The surface this binder covers is a patchwork of helices and loops, where exposed hydrophobic side chains mingle with arginines. It belongs to an intracellular proteinase inhibitor BsuPI domain-containing protein from Halorubraceae, and the sequence may represent just one domain.

Target sequence: MRRVYDSEALRRDDEDPFSPVENDEGASRNHVNWTNVSHALVPQFLRSRAIAVDVQTSKDRYDPGEEIHFGVTFYNRFPLPVTIVTETPKPWRWAIDGNAEGSELSPNHPDERSLFRFGRSERKRFRRSWSGRVRIDQREWREAERGEHTLTVGIDAVHGAENLRAETTFHIE

Starting binder, a 70-residue minibinder: HDEEEEDEIFRRLLAFLRQATRGNPEAARKIRALRRAYEDGDYDAALEILIRFLRRFMDLLESSGEEAQQ

Modelled complex:
């Protein structure tokens, strides 16, 4: 007799390197669930303003064809947990000159809202890179033009997304 | 409707903060300042007041969630 065991629920939720650290539960003396307090008592307009977004490229100027490395930081300024409701399960995005992940192709994400959770004063740091080429087709790429380019990052929040973006510029020479 | 819902959430926040810090005149002044900033739409000011309030009064806030032991 044979059964098929392929349950994801039995194996994990612990493989996401971007999950909050485990000790973000904080020592609440009487079982106050500060995540529920933040969600129930802090208006979303204030919650979106509590998350600071920063993006920095590794340098200001790059050669044509050089890979562009950058870091993104999201910082919860609140001394209590904050949850952001996102439009899709992909909690944040980056774009070059408006092209998502350096692609002129439209991204395809599930149309399902999700949660992006921050612990008290949590910093989430991410590193990404861009090849310096723009994807124009499934199999076609072009070199980015020389000159100034804009890197934009943001949390795709249902409310207050405009407070949850950052951008920086760099030059390809 | 979303704006009205957010205002209701904020009123509940103020009620919670008032109850948790009742009898503290400094806390009462800060809660009034928070309400004023929010009602004026100065959400940056409201956020700053709220962050400082939480840092200053977290011990009282956490004890207000304590279940009575009887």

Initially, the binder's first helix lies along target residues L41 to F45 and reaches W34. Its third helix covers target W34, R49, A50 and R77 to L80. All structures and binding outcomes here are computed, not measured. Each variant is compared with the parent sequence, meaning the best design so far.

## Variant 1: I51F

Problem: Is I51F a good idea or a bad idea for predicted binding?

Solution: A very bad idea; predicted binding drops sharply. Binder I51, in the third helix, rests against target R77 and F78. With phenylalanine, no reliable bound arrangement emerges, so there are no new contacts to inspect. The ring may be too bulky here.

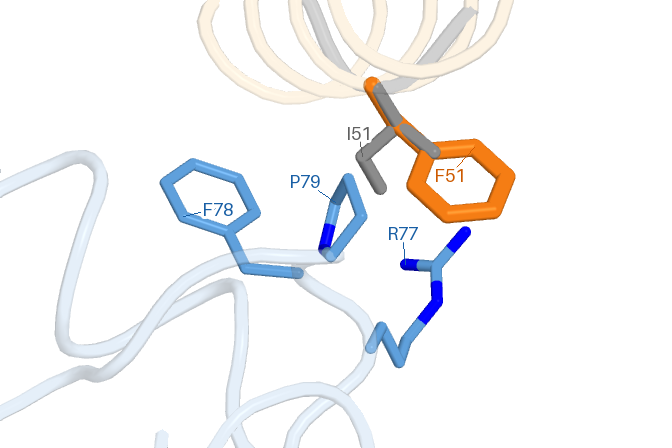
I51F laid onto the parent's pose beside target R77, F78 and P79, with the old side chain gray, the new one orange and target residues blue. The close-ups each come from a single predicted structure, whose polar contacts are dashed; the description keeps to bonds found in a majority of the models.

## Variant 2: E6D

Problem: Does E6D leave the predicted affinity intact?

Solution: Yes, it is essentially intact. Binder E6, in the first helix, touches target P43, Q44 and F45 and hydrogen-bonds to the backbone of the last two. The shorter aspartate keeps P43, F45 and the Q44 bond, which apparently suffices. The parent stays.

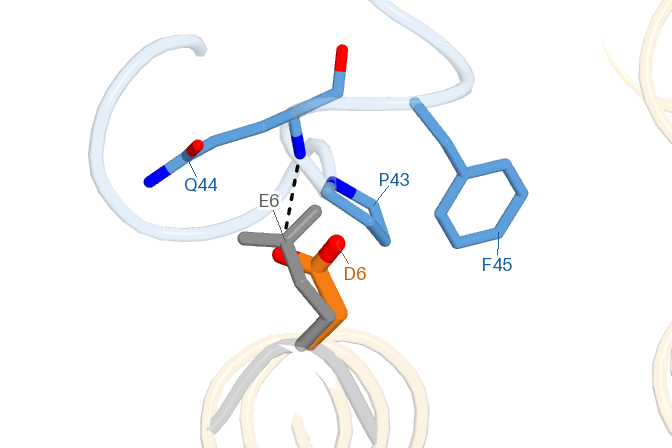
E6D beside target P43, Q44 and F45.

## Variant 3: E66D

Problem: Does E66D leave the target bound more firmly in the model than the parent does?

Solution: No, about as firmly. Binder E66, late in the third helix, only grazes target N30, and aspartate finds no consistent partner. The binder shifts, but there seems little to lose here. The parent stays.

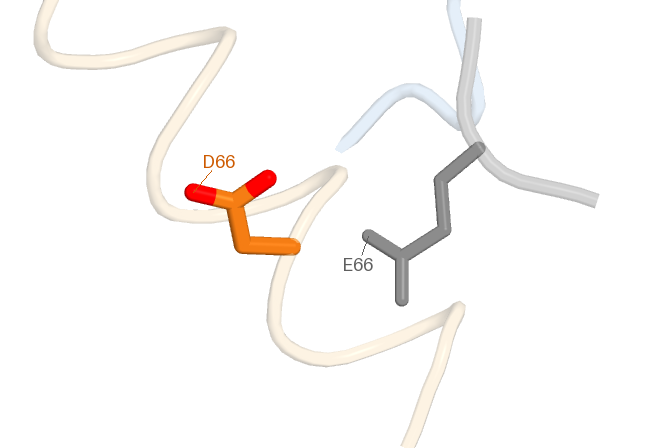
E66D, with no target residue near enough to draw.

## Variant 4: I9R

Problem: Does I9R weaken the modelled interaction?

Solution: No, the modelled interaction tightens. Binder I9, in the first helix, lies against target L41, V42 and P43. Arginine keeps all three and reaches target A40, hydrogen-bonding to its backbone. Elsewhere, binder Y38 gains target F45, and binder L54 gains target F78. A long nonpolar stem with a polar tip probably suits this site, despite the like charge of target R47 nearby. I9R joins the parent sequence.

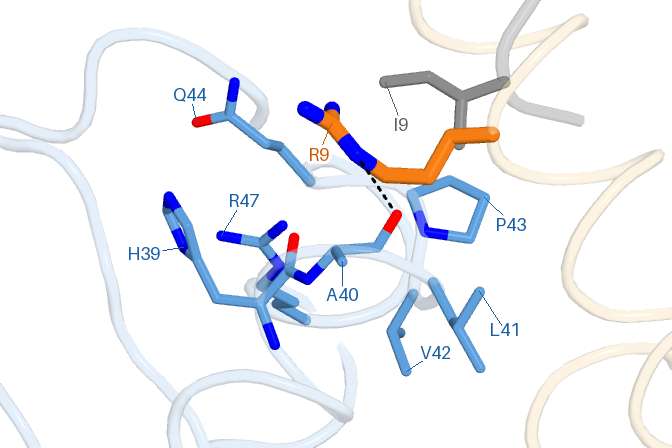
I9R beside target A40, L41, V42, P43 and R47.

## Variant 5: M58D

Problem: Does M58D push the predicted affinity up or down?

Solution: Down. Binder M58, in the third helix, leans on target P79 and L80, while aspartate holds no lasting contact. A short, charged side chain is presumably a poor match for these nonpolar partners.

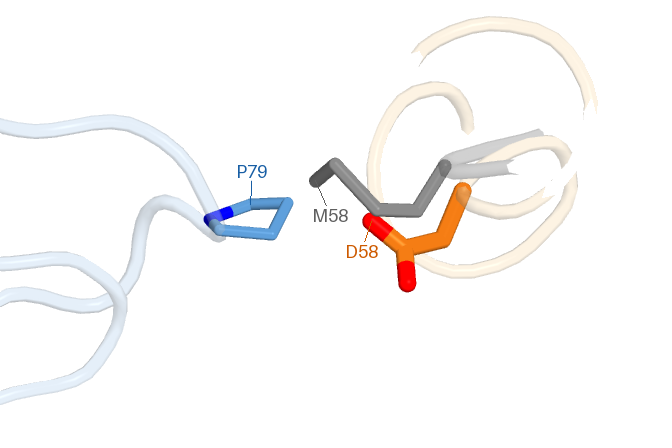
M58D beside target P79.

## Variant 6: L13Q

Problem: What happens to predicted affinity when L13Q is introduced?

Solution: It falls steeply. Binder L13, in the first helix, meets target L41. Glutamine keeps that contact and hydrogen-bonds to the target A40 backbone, but the binder shifts. Its R9 loses its own A40 bond and its contacts with target L41 and V42. The new bond seems a poor trade for disturbing R9, even with binder M58 gaining target W34.

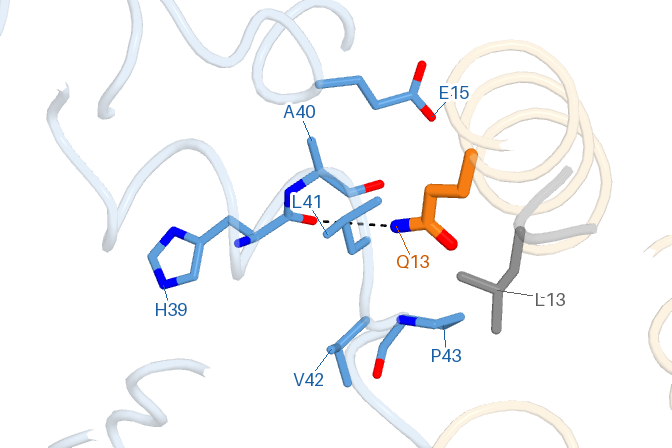
L13Q beside target A40, L41 and V42.

## Variant 7: R9W

Problem: R9W: good idea or bad idea for binding in the model?

Solution: Bad idea; modelled binding drops a long way. Tryptophan still touches target A40 and L41, but gives up V42, P43 and the backbone hydrogen bond. Its rigid ring probably cannot follow this stretch as arginine does, and removing the like charge near target R47 does not compensate.

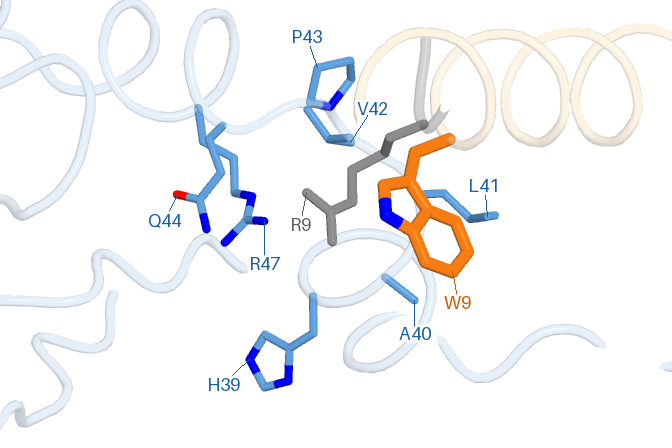
R9W beside target A40, L41, V42, P43 and R47.

## Variant 8: L61F

Problem: Is the computed affinity intact after L61F?

Solution: No, it drops. Both side chains at this third-helix position touch target W34. Binder M58 gains W34 too, while binder L54 loses target F78. The larger ring may unsettle the helix's fit, though the contacts give no clear explanation.

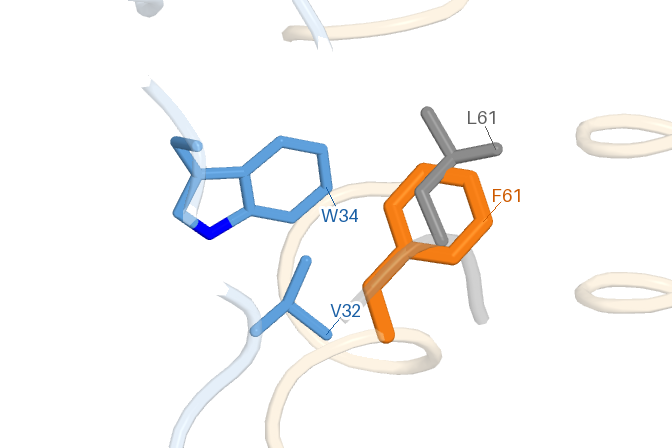
L61F beside target V32 and W34.

## Variant 9: D2F

Problem: With D2F, is the target predicted to be held more firmly than by the parent?

Solution: Yes, more firmly. Binder D2, at the start of the first helix, only brushes target H159. Phenylalanine settles against target Q44, F45 and H159, plausibly because a broad ring suits these aromatic neighbours. Binder E6 also regains its bond to the target F45 backbone, binder Y38 moves from target F45 to P43, and binder Q69 gains target V32. D2F joins I9R in the parent sequence.

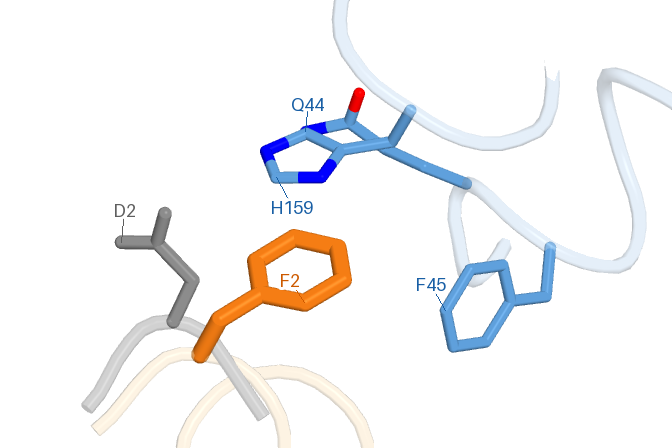
D2F beside target Q44, F45 and H159.

## Variant 10: L54F

Problem: Is L54F expected to weaken the interaction?

Solution: Yes, the predicted interaction weakens. Leucine and phenylalanine at this third-helix position both touch target F78, P79 and L80, but the surroundings rearrange. Target W34 exchanges binder F16 and E62 for F57 and M58. Binder M58 loses target P79, and binder R9 gains a bond to the target H39 backbone. The extra bulk apparently disturbs its neighbours without finding a new partner itself.

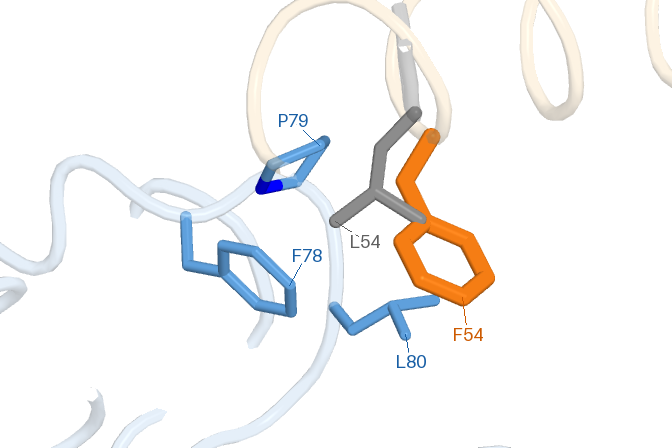
L54F beside target F78, P79 and L80.

## Variant 11: F2L

Problem: Which way does F2L move the computed affinity, up or down?

Solution: Down. Leucine keeps target H159 but loses Q44 and F45. The contacts that binder E6, Y38 and Q69 gained with D2F also vanish. Hydrophobicity alone seems insufficient; the ring's reach and flat face probably matter.

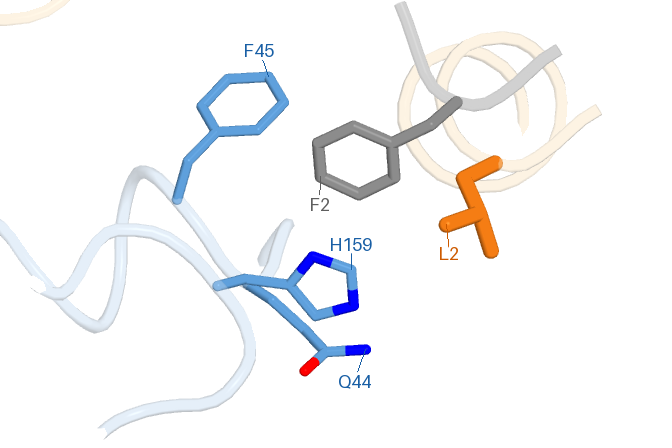
F2L beside target Q44, F45 and H159.

## Variant 12: M58E

Problem: What does M58E do to the expected affinity?

Solution: It falls. Glutamate is longer than aspartate, yet it too fails to keep methionine's contacts with target P79 and L80. Together, the two variants suggest that negative charge, more than length, is the trouble.

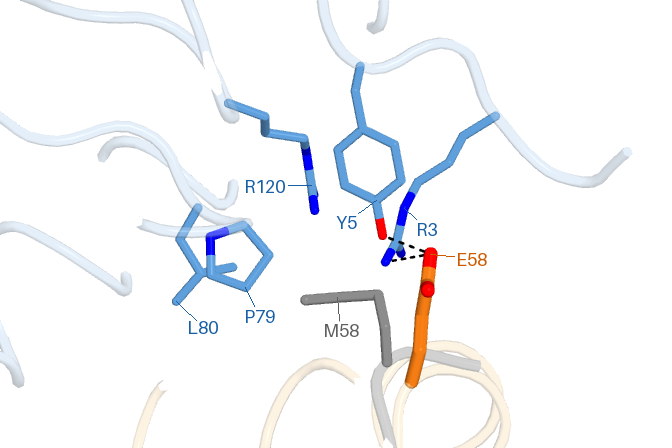
M58E beside target P79, L80 and R120.

## Variant 13: A46P

Problem: Good idea or bad idea for predicted binding: A46P?

Solution: Bad idea; predicted binding drops heavily. Alanine and proline both merely skim target L46. Proline, however, lacks a backbone amide hydrogen and may distort the third helix. Distant changes fit that reading: binder F2 loses target F45, binder Q69 loses target V32, and binder Y38 slips from target P43 to F45.

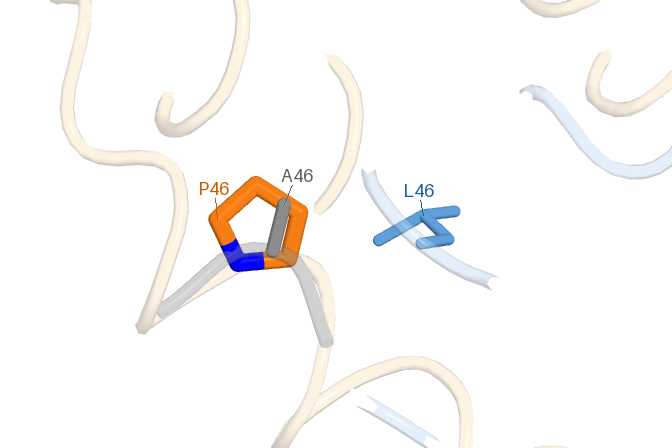
A46P beside target L46.

## Variant 14: G65A

Problem: Does G65A leave the modelled affinity intact?

Solution: No, modelled affinity actually increases. Binder G65, late in the third helix, hardly reaches target V32. Alanine's methyl group nestles against target F18, V32 and W34. It probably fills a small hydrophobic gap, and alanine also favors a helix more than glycine does. G65A joins D2F and I9R in the parent sequence.

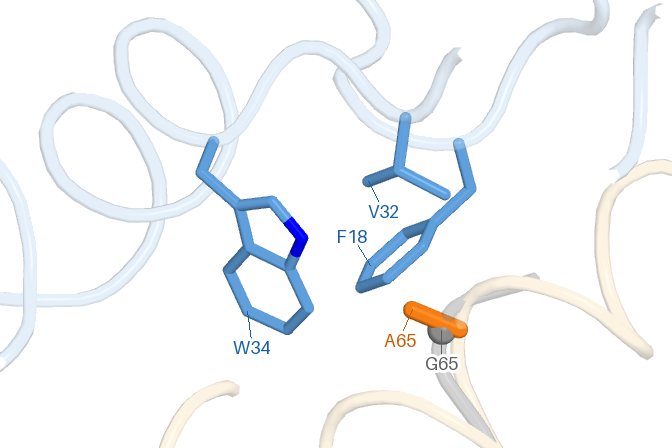
G65A beside target F18, V32 and W34.

## Variant 15: D40N

Problem: Does D40N give a firmer predicted hold on the target than the parent has?

Solution: No, about the same hold. Neither side chain at this second-helix position keeps contact with the target, which likely explains why the charge matters little. Binder R12 gains a bond to the target A40 backbone without evident benefit. The parent stays.

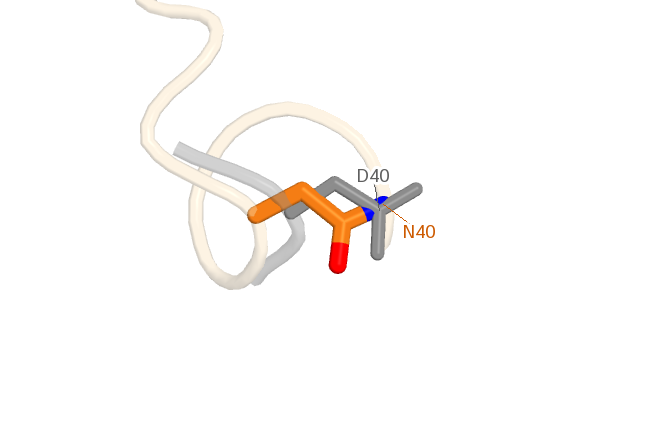
D40N, with no target residue within drawing range.

## Variant 16: L54F

Problem: Does L54F weaken the modelled interaction now that the parent carries G65A?

Solution: Yes, it weakens it greatly in the model. Phenylalanine again keeps target F78, P79 and L80, and target W34 again loses binder F16 and E62 while gaining F57. Binder R55 also loses its bond to the target R77 backbone. New contacts from binder R12 and M58 do not compensate, and crowding remains the likely cause.

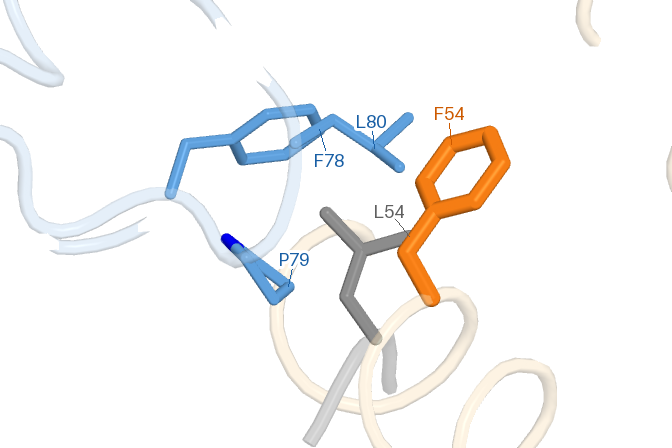
L54F beside target F78, P79 and L80.

## Variant 17: Q69M

Problem: Does Q69M send the predicted affinity up or down?

Solution: Neither, it seems. Binder Q69, near the C-terminus, touches target V32. Methionine adds target F18, P20 and H31, and binder R12 bonds to the target A40 backbone. The contacts do not explain why this brings no gain, though a helix end may be too mobile to profit. The parent stays.

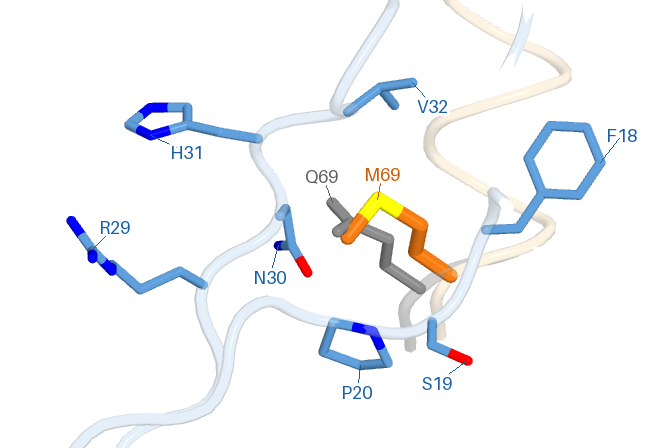
Q69M beside target F18, P20, H31 and V32.

## Variant 18: L13I

Problem: What happens to computed affinity with L13I?

Solution: It falls sharply. Isoleucine still touches target L41, but binder R9 loses its bond to the target A40 backbone, as it does with L13Q. Since polar and hydrophobic replacements share this loss, leucine's particular shape probably helps keep R9 in place.

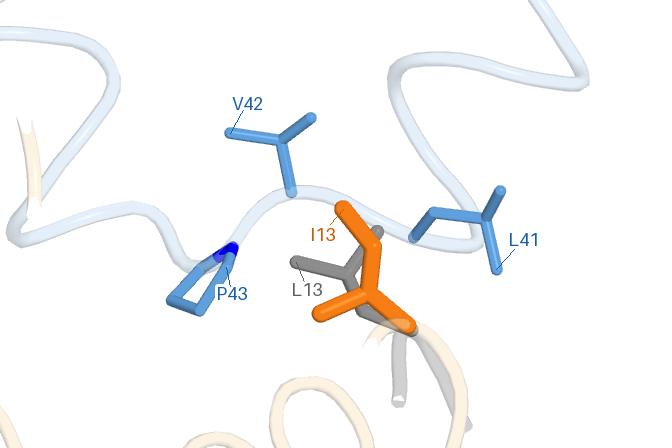
L13I beside target L41, V42 and P43.

## What this target wants

The best design carries D2F, I9R and G65A. Its predicted binding is far better than the starting binder's, and its interface is modelled with confidence.

Final sequence: HFEEEEDERFRRLLAFLRQATRGNPEAARKIRALRRAYEDGDYDAALEILIRFLRRFMDLLESSAEEAQQ

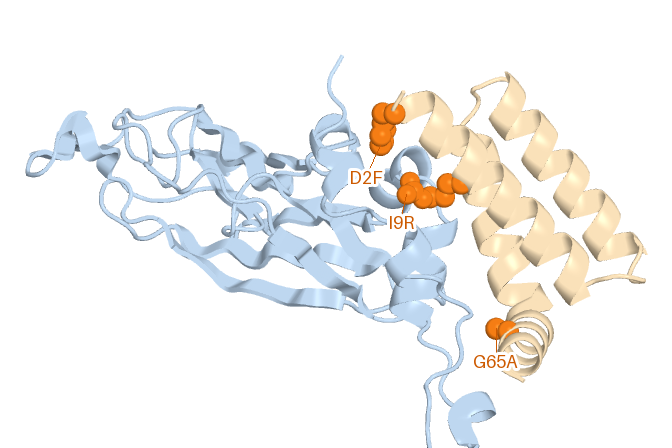
The final complex, with the target pale blue, the binder pale orange and the side chains that differ from the start as orange spheres.

On the binder's first helix, the predictions favor an aromatic ring at position 2 against target Q44, F45 and H159. Position 6 accepts either acidic residue for bonding to the target backbone. They favor arginine at 9, running along target A40 to P43, and leucine at 13 against target L41.

On the third helix, they favor keeping I51, L54 and M58 over the target's R77 to L80 loop, leucine over phenylalanine at 61, and alanine at 65 among target F18, V32 and W34. Binder D44, E48 and E62 form salt bridges with target R49, R77 and R120, respectively, though no variant tests their worth. Binder positions 40, 66 and 69 tolerate the mutations tried.

The predictions argue against tryptophan at binder position 9, phenylalanine at 51, 54 or 61, acids at 58, proline at 46, glutamine or isoleucine at 13, and leucine in place of the ring at 2. They favor side chains that reach uncovered target surface while leaving their neighbours' contacts in place.